Engineer: The target is Ventricular zone expressed PH domain containing 1: MHQLFSLVLGQRDLSRAGDLFSLEDVDIEDCLSQALDQIKAISCSADYLTSDNDQAVVEICITRITTAIRETGSIEKHSAALVALWESCLEHKLTPPGESTEDTPHAKIASDITSCILQNYSCPSVMTLAVPVAVRFLQRGNKELSRNMSSYLSLAAMAKADLLSDHAEAVTLSVLGEMFCRAVVLQSFSR

The starting nanobody, numbered sequentially rather than by an antibody scheme: QVQLVESGGGMVQPGGSLRLSCAASGFTVKKNWMSWVRRAPGKGPEWVSTISSYGGETYYADSVKGRFTISRDNAKNTLYLQMNSLKPEDTALYYCARSRGGYFDIGFFSHWGQGTQVTVSS

A model of the two together, with the target as the first chain:
């Protein structure tokens, strides 16, 4: 793994995490899956929920990784590690307690990965891995995650409908819900 | 309830400066990635700038690099955009938003303000 990624993730060094953005995308592309695996380990630890430092390091590293994936077009190379981290968020609390609108730490991870998945909705190898997980987020995610999964599943259904046949009911309900959310958003913008 | 209220817009001549503010309630600005987005007349939304949660890493669209500065005041739960060397093409309605990582999410920011108008004209 690239030395700076090793330092930032291995030492939880928030002071160096921003320096990752000084690296060229091509210089770190080969280590992104290994970095995602380390992020999964950090985010699944018992201490993660109470560590502002570790949460900040993880969030910055995920952004650096997803930026590199977008800029190098390398999502297929890293899709297994990306989806594994994404799926792991389902084992944690995704809805804030009470009436809080603050995202939980794992909801933030899930949302950042969701953005990357949505940008690659038509890629078949990514779609094969992501669709089953997206269906679980549709059912178990917070309101925003569920809305984004409706969008993803609708786009995937349009691009490759036969891949979604085993999830047809969930996709159908998702499409109807997404259309309603989209109409509300568009109405707000038209003002 | 999440609310974002932008202010500080106005009319300014080319080369002038403005500082936009975004007062946030219902969530903690420090714990979230925050962005500025603008909409010029007859155009769609354009991402301007983003500041990361906690560490405060900053990102800018190429069209504003070197002229605009995003910042926050965690004690006031307020986001800022300092705009210098303003050009007529900066004329737009400016929104703050709670965002997802990077300098551009695929356009699905979670919450938006109502916007503040910036007009740059001689």
């Amino acid at each position: 793994m690239h030395q700076l990624f090793s330092l930032v993730l291995g030492q939880r060094d928030l002071s160096r995490a921003g320096d990752l953005f000084s690296l060229e995308d091509v210089d770190i592309e080969d280590c992104l899956s290994q970095a995602l695996d380390q992020i999964k380990a950090i985010s699944c630890s018992a201490d993660y929920l109470t560590s502002d430092n570790d949460q900040a390091v993880v969030e910055i590293c995920i952004t650096r990784i997803t930026t590199a994936i977008r800029e190098t077009g390398s999502i297929e190379k890293h899709s297994a590690a990306l989806v594994a981290l994404w799926e792991s968020c389902l084992e944690h609390k995704l809805t804030p307690p009470g009436e809080s609108t603050e995202d939980t730490p794992h909801a933030k991870i899930a949302s950042d990965i969701t953005s990357c998945i949505l940008q690659n909705y038509s890629c078949p190898s990514v779609m094969t891995l992501a669709v089953p997980v997206a269906v679980r987020f549709l059912q178990r995610g917070n309101k925003e995650l569920s809305r984004n999964m409706s969008s993803y599943l609708s786009l995937a259904a349009m691009a490759k409908a036969d891949l979604l046949s085993d999830h047809a009911e969930a996709v159908t309900l998702s499409v109807l819900g997404e259309m309603f959310c989209r109409a509300v958003v568009l109405q707000s913008f038209s003002r | 309830q999440v609310q974002l209220v932008e202010s500080g817009g106005g009319m300014v001549q080319p080369g002038g400066s403005l500082r936009l503010s975004c007062a946030a309630s219902g969530f903690t600005v420090k714990k979230n990635w925050m962005s500025w987005v603008r909409r010029a007349p007859g155009k769609g939304p354009e991402w301007v700038s983003t500041i990361s949660s906690y560490g405060g890493e900053t990102y800018y669209a190429d069209s504003v690099k070197g002229r605009f500065t995003i910042s926050r005041d965690n004690a006031k739960n307020t986001l800022y955009l300092q705009m210098n060397s303003l050009k007529p093409e900066d004329t737009a309605l400016y929104y703050c938003a709670r965002s997802r990582g990077g300098y551009f999410d695929i356009g699905f920011f979670s919450h938006w303000g109502q916007g503040t108008q910036v007009t740059v004209s001689s």

Analyst: All structures and binding outcomes here are computed by a structure prediction model, not measured.

Engineer: What does E57Y/S110E do?

Analyst: Computed binding goes down, so the starting design remains the baseline. There, Glu57 in CDR2 rests on the target's Gly18, and Ser110 in CDR3 grazes the target's Glu144. The model cannot place the mutant reliably. A new acid near Glu144 might be repelled, but the bulky tyrosine could also be responsible.

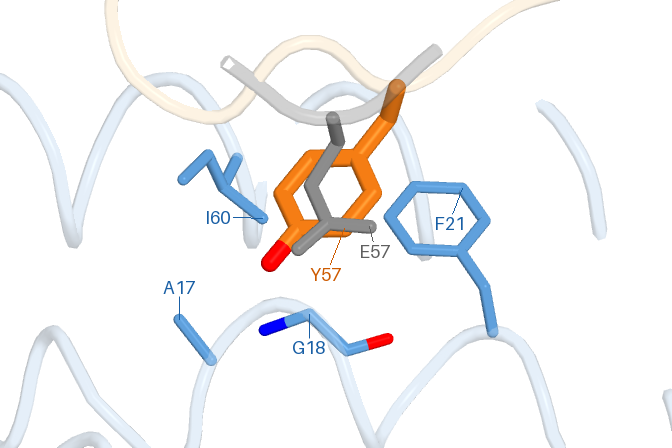
E57Y near target Gly18, Phe21 and Ile60, with the old side chain in gray, the new one in orange and target residues in blue. Throughout, dashed lines are the polar contacts of just the one model drawn; the text counts only contacts that most of the models share.

Engineer: What about Y54R/E57Q, both in CDR2?

Analyst: The pair is predicted to be harmful. The binder's Tyr54 lies against Asp52 and Ala56 on a target helix. Arginine could in principle pair with that aspartate, but no dependable pose emerges. The cost may come from losing the ring or from altering the binder's Glu57 beside the target's Gly18.

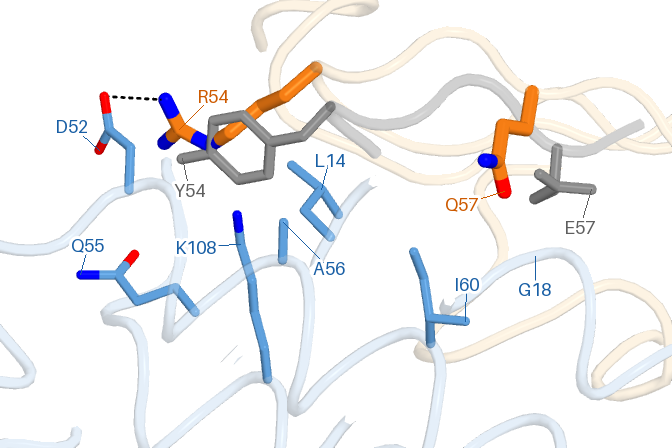
Y54R/E57Q with target Gly18, Asp52, Ala56 and Ile60.

Engineer: And Y54H by itself?

Analyst: That mutant is less likely to bind, by the model, and its placement is uncertain. Histidine keeps a ring, but a smaller, more polar one, which may cover the target's Asp52 and Ala56 less well than tyrosine does.

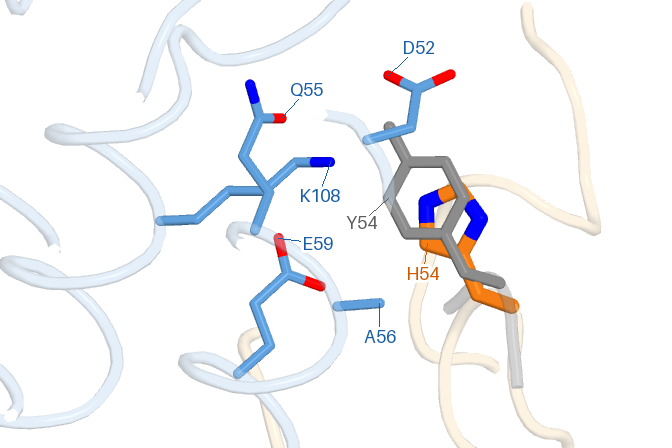
Y54H beside target Asp52, Ala56 and Glu59.

Engineer: How does R100S in CDR3 fare?

Analyst: The predicted effect is positive, and this becomes the baseline. Arg100 forms salt bridges with the target's Asp103 and Glu144 and leans on its Ser111, whereas serine only brushes target Ser111, Asp112 and Glu144. Elsewhere, though, the binder's Asp105 gains a hydrogen bond to target Gln119, and the binder's Phe108 settles on target Leu118. A small side chain may let the rest of the loop fit well enough to outweigh the lost salt bridges.

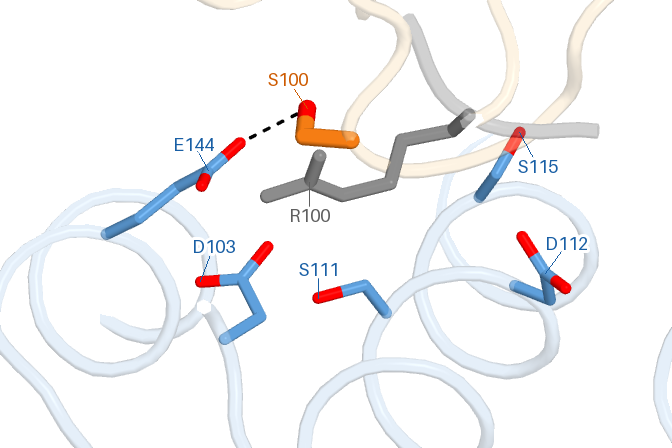
R100S among target Asp103, Ser111, Asp112 and Glu144.

Engineer: What happens with S53K/Y54E?

Analyst: Computed binding goes down sharply. In the baseline's CDR2, Ser53 hydrogen-bonds to the target's Glu59, and Tyr54 covers the target's Asp52 and Ala56. The mutant has no trustworthy pose. Lysine may be too long for the serine's place, and glutamate would bring like charge toward Asp52, but their effects cannot be separated.

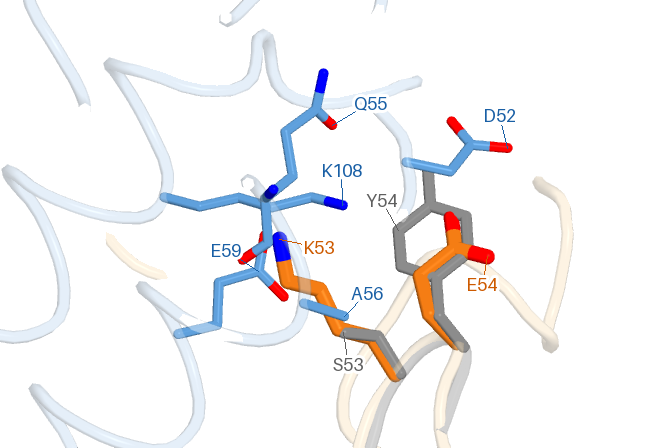
S53K/Y54E laid onto the earlier design's pose, with target Asp52, Ala56 and Glu59.

Engineer: And Y59Q/Y103F?

Analyst: This is predicted to be very harmful, and the model finds no convincing arrangement for it. In the baseline, Tyr59 in CDR2 sits against the target's Phe21, while Tyr103 in CDR3 just reaches the target's Thr67. Glutamine gives up an aromatic contact and phenylalanine drops a hydroxyl, and either loss could matter.

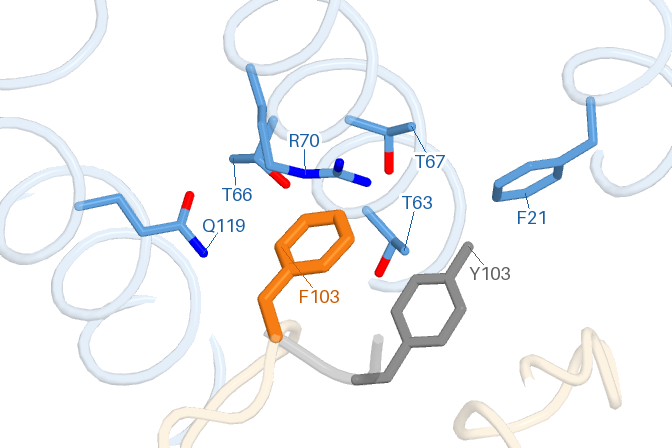
Y103F with target Thr63, Thr67, Arg70 and Gln119.

Engineer: What does G55I in CDR2 do?

Analyst: Computed binding goes up sharply, and the mutation joins R100S in the baseline. Gly55 has no lasting contact with the target, whereas isoleucine nestles against the target's Phe21, and the binder shifts its pose. Covering an aromatic ring with a branched hydrophobic side chain plausibly drives the gain, though the repositioning may contribute.

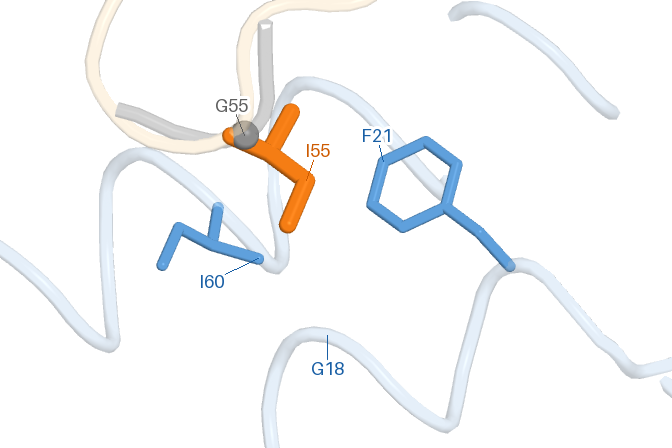
G55I with target Gly18, Phe21 and Ile60, the old binder laid onto the new pose.

Engineer: How about K30R in CDR1?

Analyst: It is predicted to destabilize the complex greatly. Lys30 has no steady partner on the target, and arginine only skims the target's Asp52. The backbone of the binder's Gly101 gains a hydrogen bond to target Asp112, while framework Val2 loses contact with target Thr101. These small changes do not explain so large a drop.

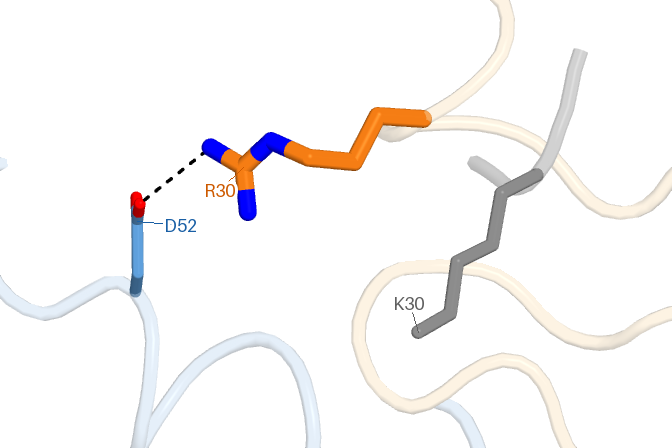
K30R and target Asp52.

Engineer: What about S53M?

Analyst: The predicted effect is negative. The binder's Ser53 now hardly reaches the target's Glu59, while methionine lies against both Glu59 and neighboring Ile60. The pose shifts: binder Trp33 gains contact with target Phe21 and a hydrogen bond to target Thr63, and binder Tyr54 hydrogen-bonds to Glu59. However, binder Val2 and Phe108 lose target Thr101 and Asn148, respectively. The added bulk may improve the local fit at the expense of distant contacts.

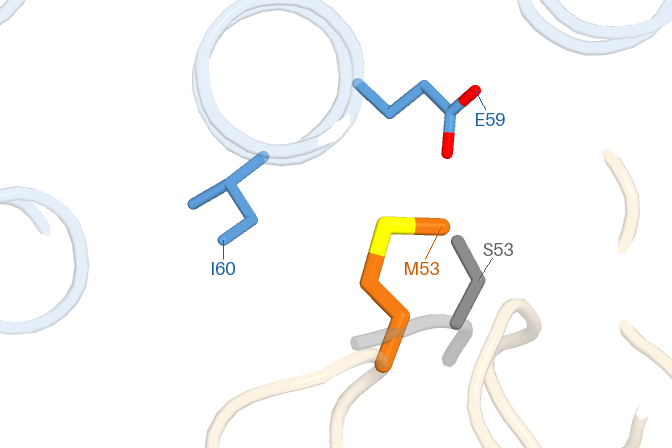
S53M beside target Glu59 and Ile60.

Engineer: And S110H?

Analyst: By the model, this mutant is far less likely to bind. The binder's Ser110 sits against the target's Glu144 in the baseline, and with histidine no reliable pose appears. The ring may be too large for that spot.

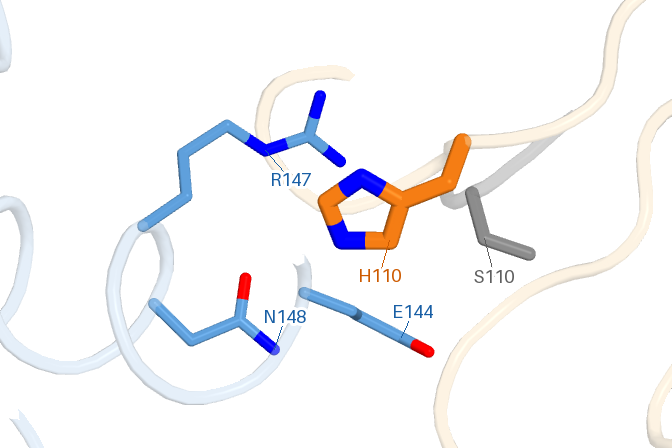
S110H laid onto the earlier design's pose, with target Glu144, Arg147 and Asn148.

Engineer: What does S100R do with Ile55 present?

Analyst: Restoring arginine is predicted to be harmful. The binder's Ser100 hydrogen-bonds to the target's Glu144. Arginine makes salt bridges to target Asp103 and Glu144, touches target Ser111, and bonds through its backbone to target Ser115. Those contacts look attractive, yet serine wins in both backgrounds, perhaps because confining a long, charged side chain and stripping its water costs more than the bridges return.

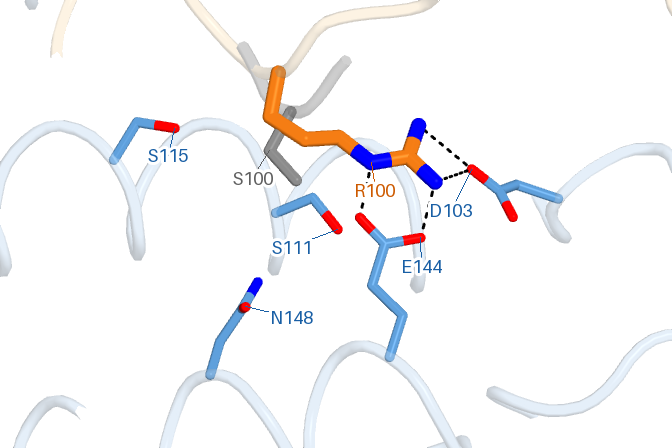
S100R among target Asp103, Ser111, Ser115 and Glu144.

Engineer: How does S110E fare alone?

Analyst: Computed binding goes down steeply. Like serine, glutamate rests on the target's Glu144, but it brings negative charge close to both that residue and the target's Asp103. The binder's Phe108 also loses target Asn148. Repulsion is a likely cause, and given the histidine result, size may count too.

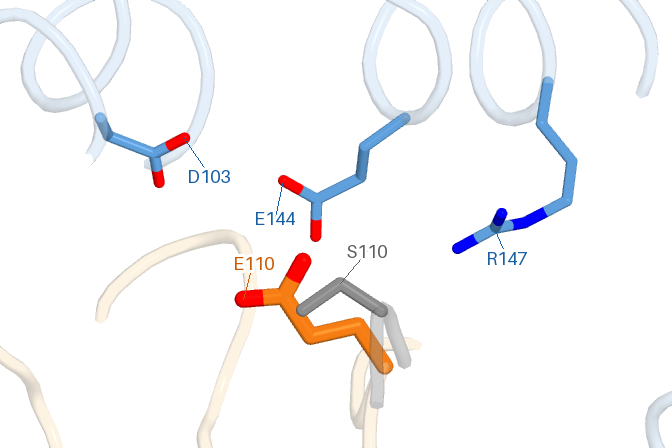
S110E with target Asp103, Glu144 and Arg147.

Engineer: And S100R/S110D together?

Analyst: They are predicted to destabilize the complex. The pose shifts, and in place of serine's hydrogen bond to target Glu144, Arg100 leans on that residue, bridges to target Asp103 and makes a backbone bond to target Ser115. Asp110 keeps the contact with Glu144 but sets like charges side by side. That may be unfavorable, though S100R already loses alone, so the aspartate's share is unclear.

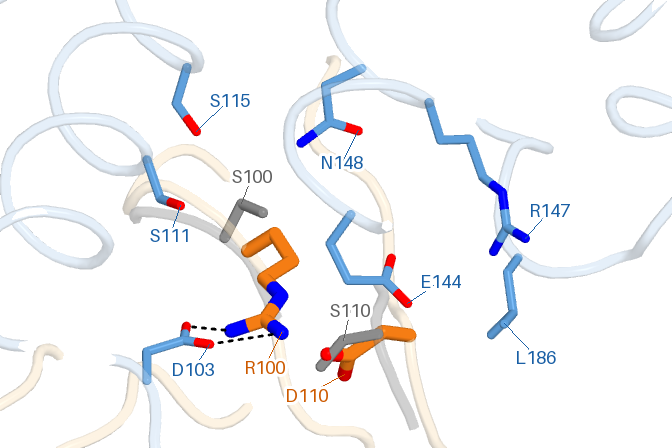
S100R/S110D with target Asp103, Ser115, Glu144 and Arg147.

Engineer: What about N32D in CDR1?

Analyst: Its predicted effect is negative. Asn32 hydrogen-bonds to Glu102 in a target loop. Aspartate trades that for a salt bridge with the target's Lys108 and sits near the target's Asp103. This acidic loop seems to prefer a neutral amide, which can donate a hydrogen bond, to another acid.

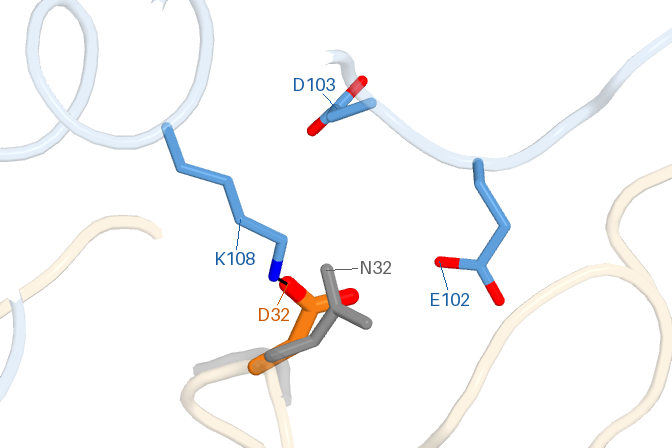
N32D near target Glu102, Asp103 and Lys108.

Engineer: What happens with F108K in CDR3?

Analyst: The mutant is much less likely to bind, by the model. The binder's Phe108 lies across the target's helical residues Leu118, Asn148 and Ser151, and with lysine the complex cannot be placed with confidence. A flexible, charged chain is probably a poor substitute for that broad nonpolar ring.

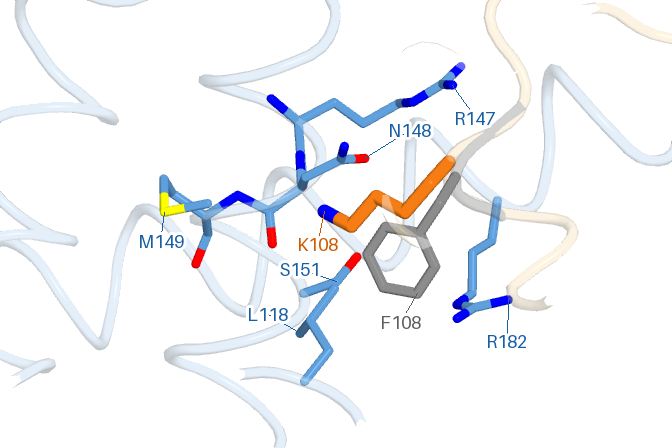
F108K laid onto the earlier design's pose, with target Leu118, Asn148 and Ser151.

Engineer: And K30R/I106P?

Analyst: The pair is predicted to stabilize the complex greatly and becomes the baseline. Neither lysine nor arginine at binder position 30 holds a steady target contact, and in CDR3, proline gives up Ile106's contact with the target's Phe189. Meanwhile, binder Lys31 gains a salt bridge to target Asp52, and binder Ser100 gains contact with target Ser111 and a backbone hydrogen bond to target Ser115. Since K30R alone does so badly on the same baseline, proline appears to make the difference, perhaps by stiffening the loop. Whether it would help without Arg30 is unknown.

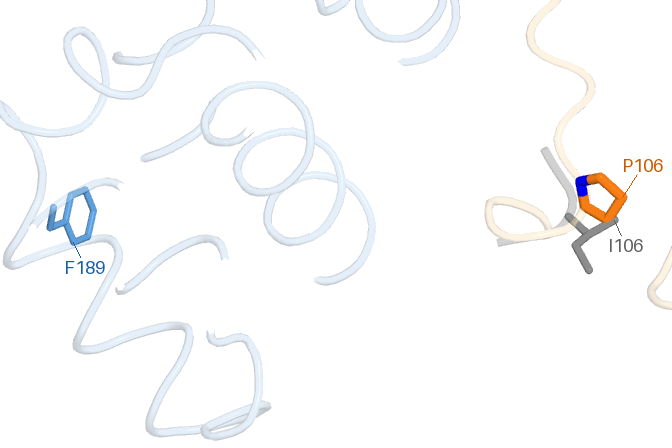
I106P and target Phe189.

Engineer: Which design ranks highest overall?

Analyst: The one carrying K30R/G55I/R100S/I106P, which has a confidently predicted interface and, by the model, is far more likely to bind than the start: QVQLVESGGGMVQPGGSLRLSCAASGFTVRKNWMSWVRRAPGKGPEWVSTISSYIGETYYADSVKGRFTISRDNAKNTLYLQMNSLKPEDTALYYCARSSGGYFDPGFFSHWGQGTQVTVSS

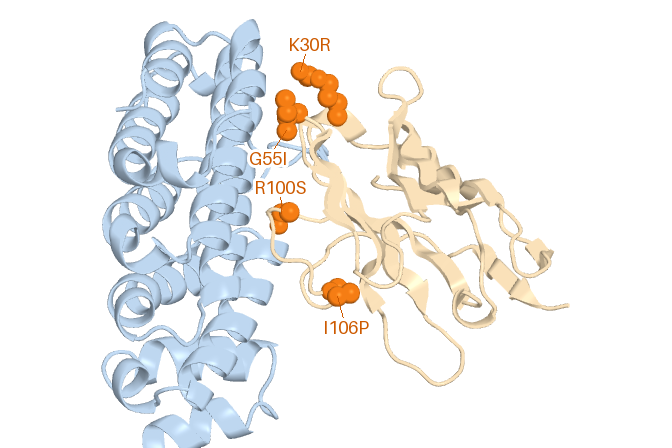
The whole final complex, with the target in pale blue, the binder in pale orange and the side chains that differ from the start as orange spheres.

Engineer: What does this target want from a binder?

Analyst: The predictions favor hydrophobic and aromatic side chains against its helices: binder Ile55 on target Gly18, Phe21 and Ile60; binder Tyr54 on target Ala56, Glu59 and Ile60; and binder Phe108 on target Leu118, Asn148 and Ser151. They favor a neutral hydrogen-bond donor at binder position 32, facing target Glu102, and small serines at binder positions 53, 100 and 110. Proline at binder position 106 is favored, at least alongside Arg30.

They disfavor acids at binder positions 32 and 110, near the target's Asp103 and Glu144, as well as lysine in place of the binder's Phe108 and K30R alone. Bulky replacements for the three serines also lower predicted binding, even when they add contacts or salt bridges.